User: What surface does this nanobody cover on its target, an ArsR family transcriptional regulator?
Target: MESDRTLSALGNDYNPDILRAADEPHSAQEFSEMLDIPIATCYRRIEELTSAGLLELHDRVLSDEHRRTNVYRREVDEILIRFDGQECNIQITERPEVKNKLDDVWRQIARD
Starting nanobody: EVQLVESGGGLVQAGGSLRLSCVASGITISDHQMAWYRQPPGNERDWVATIVDDETFYADSVKGRFTVSRDNAKNTLYLQMNSLEPEDTATYYCWDLLHKIWGQGTLVTVSS

Here is the predicted structure of the unmutated complex.
Amino acid sequence: MESDRTLSALGNDYNPDILRAADEPHSAQEFSEMLDIPIATCYRRIEELTSAGLLELHDRVLSDEHRRTNVYRREVDEILIRFDGQECNIQITERPEVKNKLDDVWRQIARD
Amino acid sequence: EVQLVESGGGLVQAGGSLRLSCVASGITISDHQMAWYRQPPGNERDWVATIVDDETFYADSVKGRFTVSRDNAKNTLYLQMNSLEPEDTATYYCWDLLHKIWGQGTLVTVSS
């Protein structure tokens, strides 16, 4: 079930492009503009990728006039797809915690 | 314990309407990105609609017929389904993107 969800997500239009662009956190609107994808499609793909464990809600940031906007980041570094007969096994290597990556500057005591 | 509990499913004739509820406990869902998904018999789980802040987005197959809404005072997500078609037959799940949790699902059967 989860393996099928991951394969299906990787095979859908735009999802590989979103995963590549999500090396840094971006909003759905930013993905739409960067990748020339309709905003409703971006939300659909974000839902697919997040439910498959490939994308994460990274933060909620304030825009002008105090509107909150979600930003999403790729959750994985590596996806290993292994076929064994008619079975498919997927192993995901998650990225280091984003807080640690954002905090390796001077704002807090380093914890890496 | 954090839970999402869907209800309101049942048997309805084509052209009819149903309103699904998803009650959250252990979390507050105001401002969360929430979604409805559905799983037709023998098929994969498909995205139906997303609500984020005060914006809503819908799959093409349900646009104009389904409306997602949220009542923050009741900590409840709703899906109003109108003009139901047999193709809408599925188990409907709510999803909270922030906590990455699914509800248990509620079955909707649309008969001709």

Expert: It covers a target helix bearing Ile39, Ala40, Tyr43, Glu47 and Thr50, plus strand residues including Leu57, Arg60, Asn70 and Tyr72. Numbering is sequential along each chain, with no antibody scheme. All structures and binding changes here are computed predictions, not measurements.

User: In CDR2, Val52 rests against target Tyr43, and Phe57 against target Ile39, Ala40 and Tyr43. Does V52L+F57Y impair binding?

Expert: Yes, predicted binding is impaired, so the parent sequence stays. Leu52 only grazes target Tyr43 and Asn70, Tyr57 misses target Ala40, and binder Trp95 loses target Thr50. Packing seems looser, but this design cannot separate the two edits.

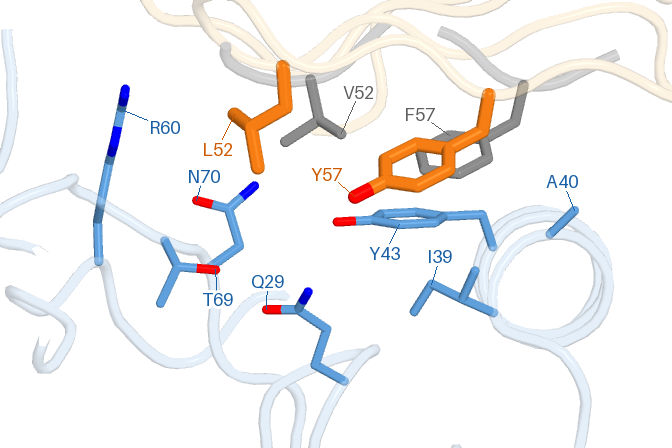
V52L+F57Y near target Ile39, Ala40, Tyr43 and Asn70, with old side chains gray, new ones orange and target residues blue. In every panel, a dashed line is a polar contact in that particular model; the text counts only contacts that most of the models share.

User: Is F57M, replacing that ring over target Ile39, Ala40 and Tyr43, something I'd regret ordering?

Expert: Probably; predicted binding gets far worse, with no reliable placement on the target. Methionine is hydrophobic too, but likely lacks the flat face this patch suits.

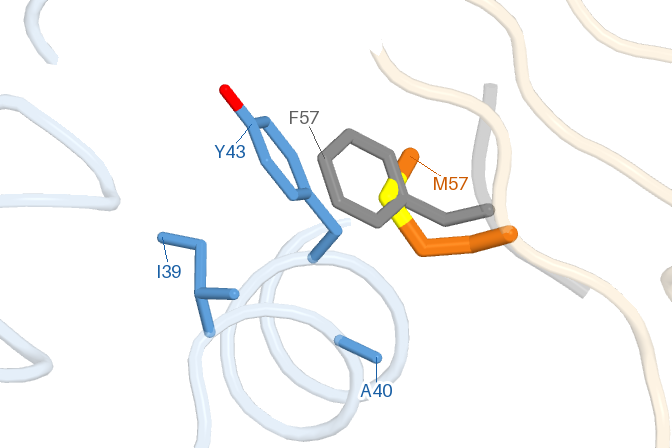
F57M beside target Ile39, Ala40 and Tyr43.

User: Would V52E, changing the valine against target Tyr43, bind weaker than the parent sequence, or stronger?

Expert: Much weaker, the prediction says, and the binding mode becomes uncertain. Pressing a charge against an aromatic ring probably costs water contacts without supplying a partner.

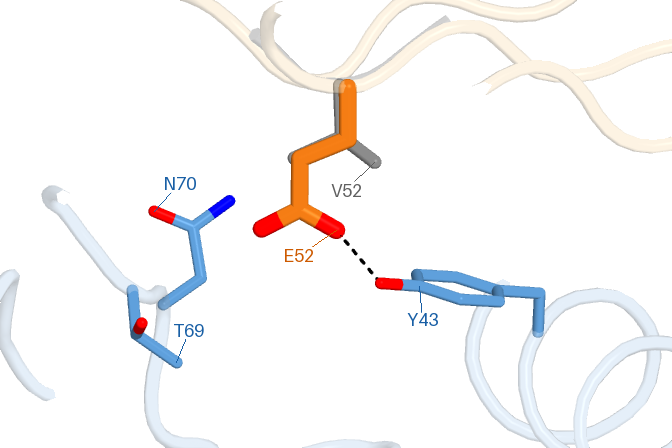
V52E near target Tyr43, Thr69 and Asn70.

User: Gln33 in CDR1 lies against target Tyr43 and Tyr72 and hydrogen-bonds to target Glu47, Asn70 and Tyr72. Give me a call on Q33Y: keep, cut, or indifferent?

Expert: Cut; predicted binding worsens sharply, and no dependable complex emerges. Glutamine's amide both donates and accepts hydrogen bonds, in an arrangement tyrosine probably cannot copy.

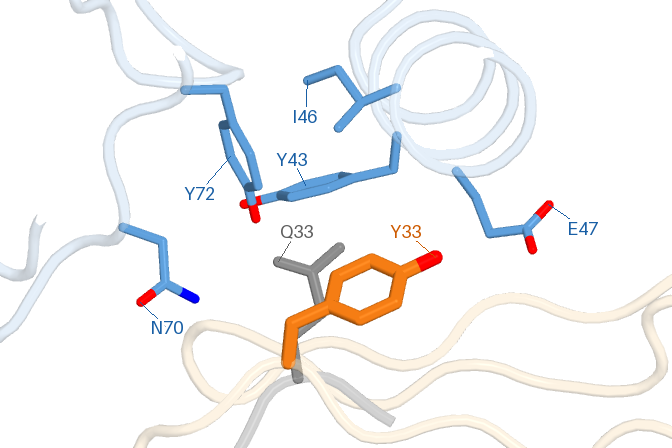
Q33Y among target Tyr43, Glu47, Asn70 and Tyr72.

User: Lys100 in CDR3 forms a salt bridge with target Glu75. Does K100R impair binding?

Expert: No, it improves predicted binding and joins the parent sequence. Arg100 keeps the salt bridge and adds a hydrogen bond to the backbone of target Leu55. Its broad guanidinium group likely lets it serve both partners.

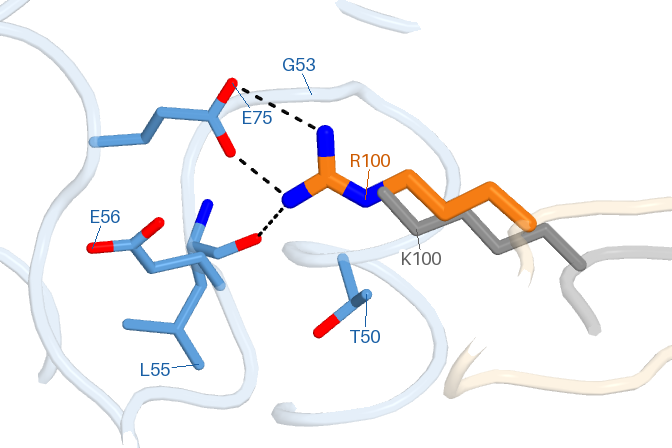
K100R with target Leu55, Glu56 and Glu75.

User: Phe57 covers target Ile39, Ala40 and Tyr43, while His99 in CDR3 has no lasting target contact. Would I regret ordering F57Y+H99Y?

Expert: No, predicted binding improves, and both edits carry forward. Tyr57 covers the same patch, Tyr99 also lacks a lasting contact, and binder Ala35 now meets target Glu47. The contacts don't clearly explain the gain, and neither edit can take sole credit.

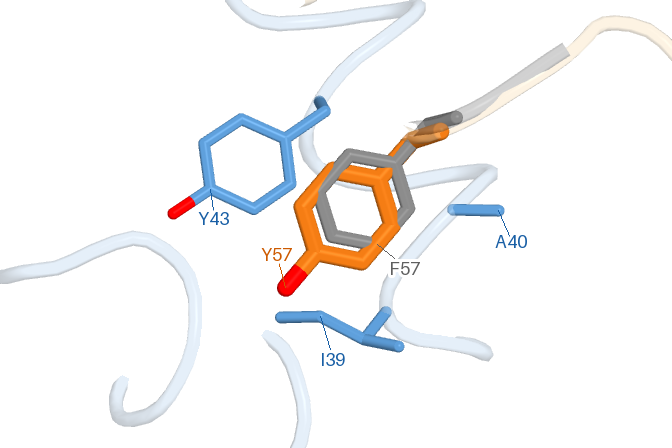
F57Y over target Ile39, Ala40 and Tyr43.

User: Leu97 in CDR3 nestles against target Thr50 and Leu57. Would L97D bind weaker or stronger?

Expert: Far weaker in the prediction, which finds no convincing pose. Aspartate probably forfeits nonpolar packing while bringing negative charge close to target Glu47.

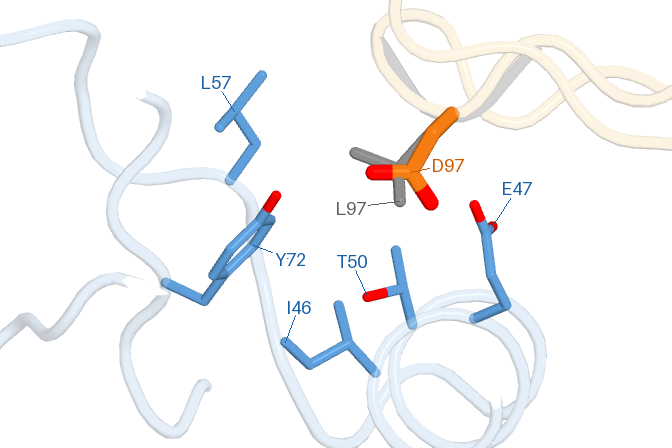
L97D laid onto the earlier design's pose, near target Glu47, Thr50 and Leu57.

User: Asp31 in CDR1 has a backbone hydrogen bond with target Arg60. Keep, cut, or indifferent on D31E?

Expert: Indifferent; predicted binding is flat, so Asp31 stays. Glu31 only brushes target Arg60, suggesting that this contact's exact geometry matters little.

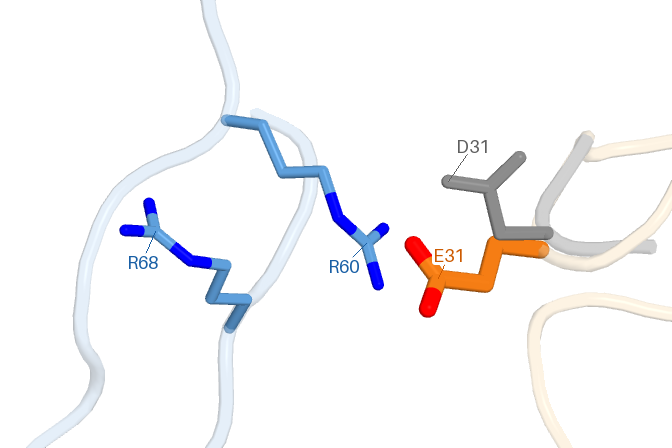
D31E near target Arg60 and Arg68.

User: Does L97H, replacing the leucine against target Thr50 and Leu57, impair binding?

Expert: Yes, predicted binding is badly impaired, and the nanobody has no trustworthy position. A polar ring fares as poorly as aspartate, so this spot probably calls for leucine's nonpolar shape.

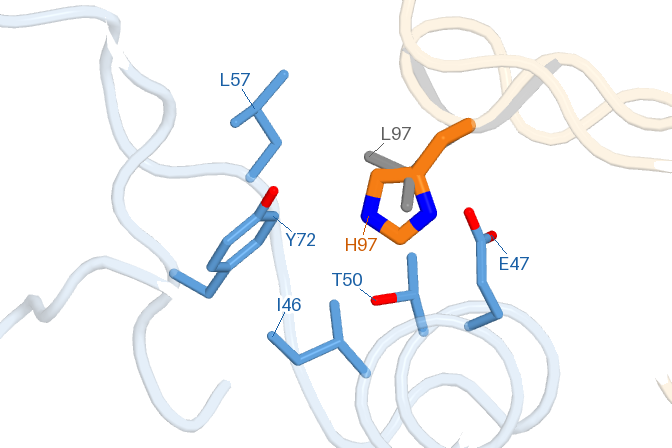
L97H laid onto the earlier design's pose, near target Thr50, Leu57 and Tyr72.

User: Binder Tyr57 sits on target Ile39, Ala40 and Tyr43. Is Y57W an order I'd regret?

Expert: Probably; predicted binding gets worse. Trp57 reaches the same residues, but binder Gln33 stops packing against target Tyr43. The larger ring may disturb the neighboring fit.

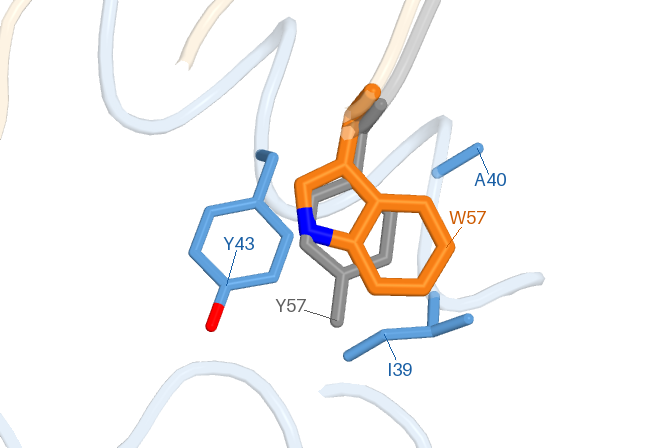
Y57W over target Ile39, Ala40 and Tyr43.

User: Ala35 in CDR1 touches target Glu47. Would A35M bind weaker than the parent sequence, or stronger?

Expert: Much weaker is the prediction, with no credible docked structure. Methionine may be too long for a space where binder residues already crowd around target Glu47.

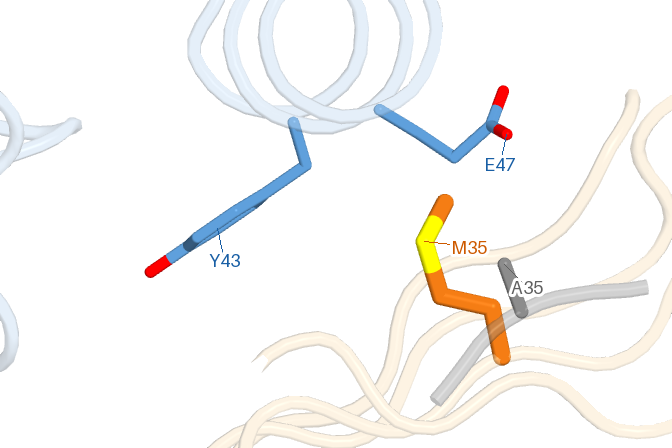
A35M near target Tyr43 and Glu47.

User: Gln33 still packs against target Tyr43 and Tyr72 and bonds with target Glu47, Asn70 and Tyr72. What's your call on Q33M?

Expert: Cut; computed binding falls steeply, and the pose is unresolved. Methionine is close to glutamine in size, so together with the tyrosine result, this points to the amide's hydrogen bonds as what matters.

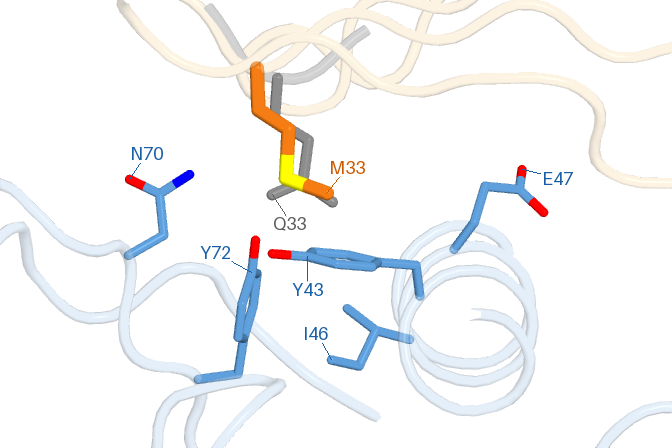
Q33M among target Tyr43, Glu47, Asn70 and Tyr72.

User: Tyr58 in CDR2 skims target Ala40. Arg100 bonds to target Leu55's backbone, lies along target Glu56 and pairs with target Glu75. Does Y58L+R100Y impair binding?

Expert: Yes, severely in the prediction, leaving no reliable complex. Losing the positive charge beside target Glu75 is a plausible cause, though Y58L may contribute too.

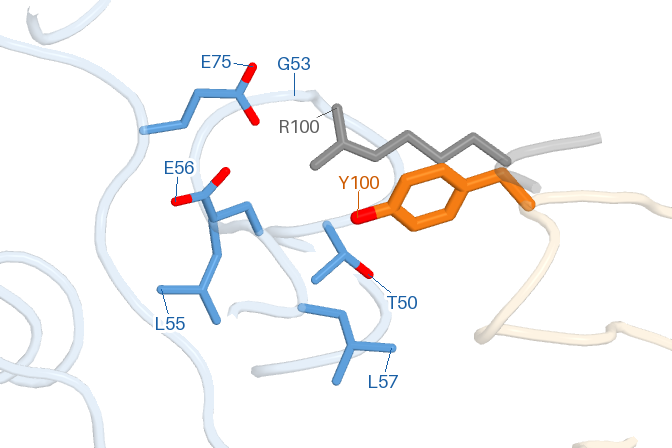
R100Y near target Leu55, Glu56 and Glu75.

User: Would I regret A35H, in place of the alanine touching target Glu47?

Expert: Probably; predicted binding is far worse, and the placement is doubtful. Histidine could in principle bond to glutamate, but like methionine it is likely too bulky here.

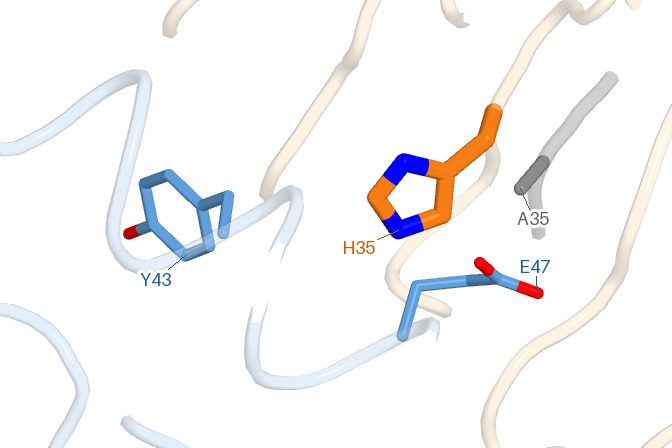
A35H near target Tyr43 and Glu47.

User: Would R100G, removing the side chain that meets target Leu55, Glu56 and Glu75, bind weaker or stronger?

Expert: Much weaker, by the prediction. Gly100 holds no lasting target contact. Binder Ala35 and Tyr37 lose their packing on target Glu47, and binder Gln33 on target Tyr72, although binder Asp31 and Leu97 gain packing on target Arg60 and Tyr72, respectively. Arginine appears to anchor CDR3 and steady the wider interface, and glycine's flexibility may add to the loss.

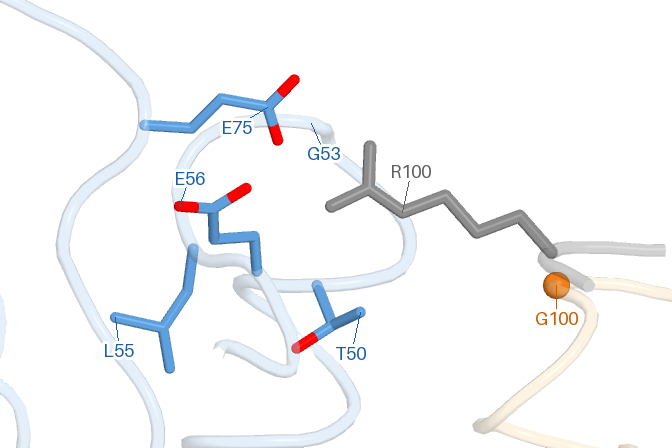
R100G near target Leu55, Glu56 and Glu75.

User: Keep, cut, or indifferent on A35V, at the alanine against target Glu47?

Expert: Keep; predicted binding improves, and Val35 enters the parent sequence. It still touches target Glu47, around which the binder's contacts rearrange. Trp47 trades packing for a hydrogen bond, Trp95 does the reverse, Leu97 gains packing and Tyr37 loses it. Compact valine probably fills space that methionine and histidine overfill.

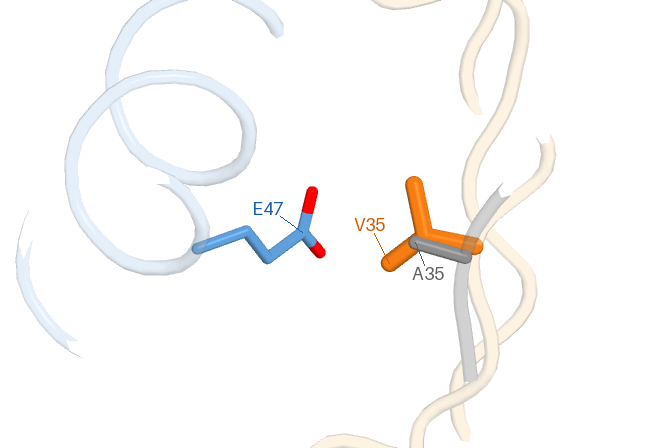
A35V against target Glu47.

User: Does Y57M, swapping the tyrosine on target Ile39, Ala40 and Tyr43, impair binding?

Expert: Yes, predicted binding is greatly impaired. Met57 retains target Ala40 and Tyr43 but loses Ile39. As with F57M, a flexible chain seems a poor substitute for a ring spanning the patch.

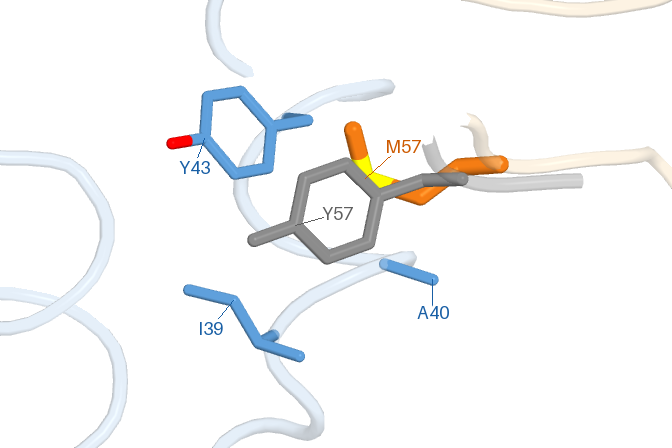
Y57M beside target Ile39, Ala40 and Tyr43.

User: Binder Val52 still leans on target Tyr43. Is V52F something I'd regret ordering?

Expert: Probably; predicted binding gets worse. Phe52 contacts target Asn70 instead of Tyr43. Target Arg60's salt bridge shifts from binder Asp53 to Asp31, binder Arg100 loses target Thr50, and binder Glu44 gains a hydrogen bond to target Ser8. The ring may be too large, nudging the nanobody out of position.

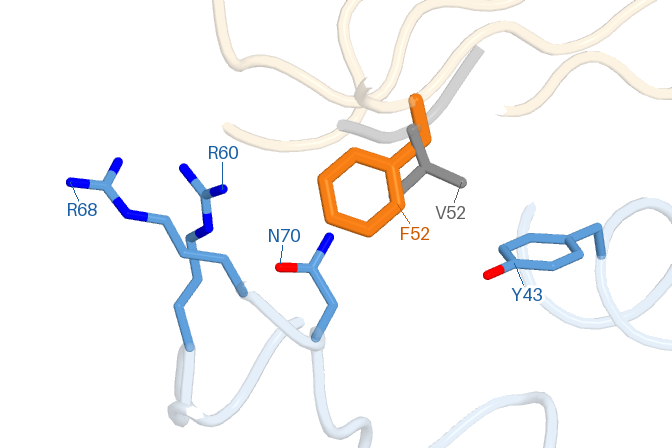
V52F near target Tyr43, Arg60 and Asn70.

User: Besides Val52 on target Tyr43, CDR2 has Glu55 in a salt bridge with target Arg67. Would V52L+E55D bind weaker or stronger?

Expert: Probably neither; predicted binding is roughly equal, and the parent sequence stands. Leu52 just grazes target Tyr43 and Asn70, and the shorter Asp55 hardly reaches target Arg67. That salt bridge may be dispensable, though the paired edits could mask each other's effects.

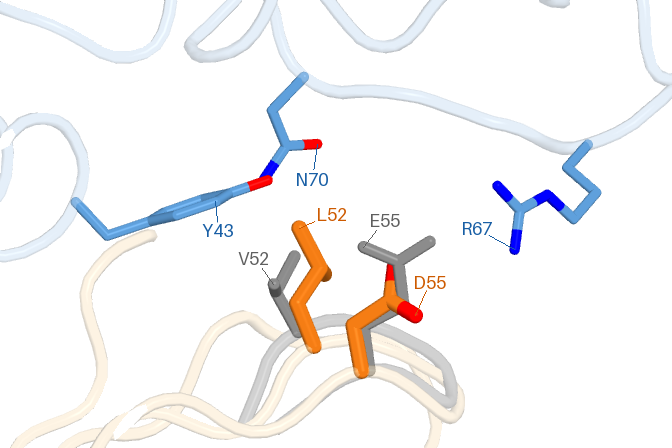
V52L+E55D near target Tyr43, Arg67 and Asn70.

User: Which design is best overall?

Expert: The one carrying A35V+F57Y+H99Y+K100R, with a confidently modelled interface and far better predicted binding than the start.
Final sequence: EVQLVESGGGLVQAGGSLRLSCVASGITISDHQMVWYRQPPGNERDWVATIVDDETYYADSVKGRFTVSRDNAKNTLYLQMNSLEPEDTATYYCWDLLYRIWGQGTLVTVSS

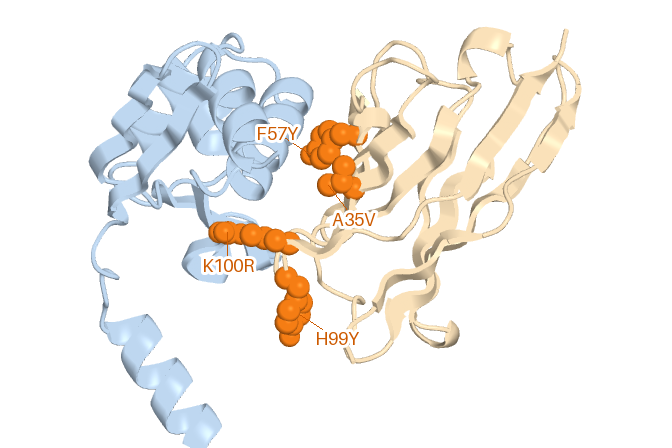
The final complex, with the target pale blue, the binder pale orange and side chains that differ from the start as orange spheres.

User: What does this target want from a binder?

Expert: The predictions favor a close fit around target Glu47, which hydrogen-bonds to the binder's Gln33, Trp47 and Thr50. Binder position 33 suits glutamine, whose amide also links target Asn70 and Tyr72, and position 35 suits a small side chain, with valine the best tried.

On one flank, target Ile39, Ala40 and Tyr43 favor phenylalanine or tyrosine at binder position 57, with compact valine nearby at 52. On the other, target Thr50 and Leu57 favor nonpolar leucine at binder position 97, while arginine at 100 joins target Glu75 and the backbone of target Leu55. The contacts with target Arg60 and Arg67 look more forgiving.

In the binder, the predictions argue against replacing Gln33, large side chains at 35, glutamate or phenylalanine at 52, methionine or tryptophan at 57, polar residues at 97, and removing the positive charge at 100.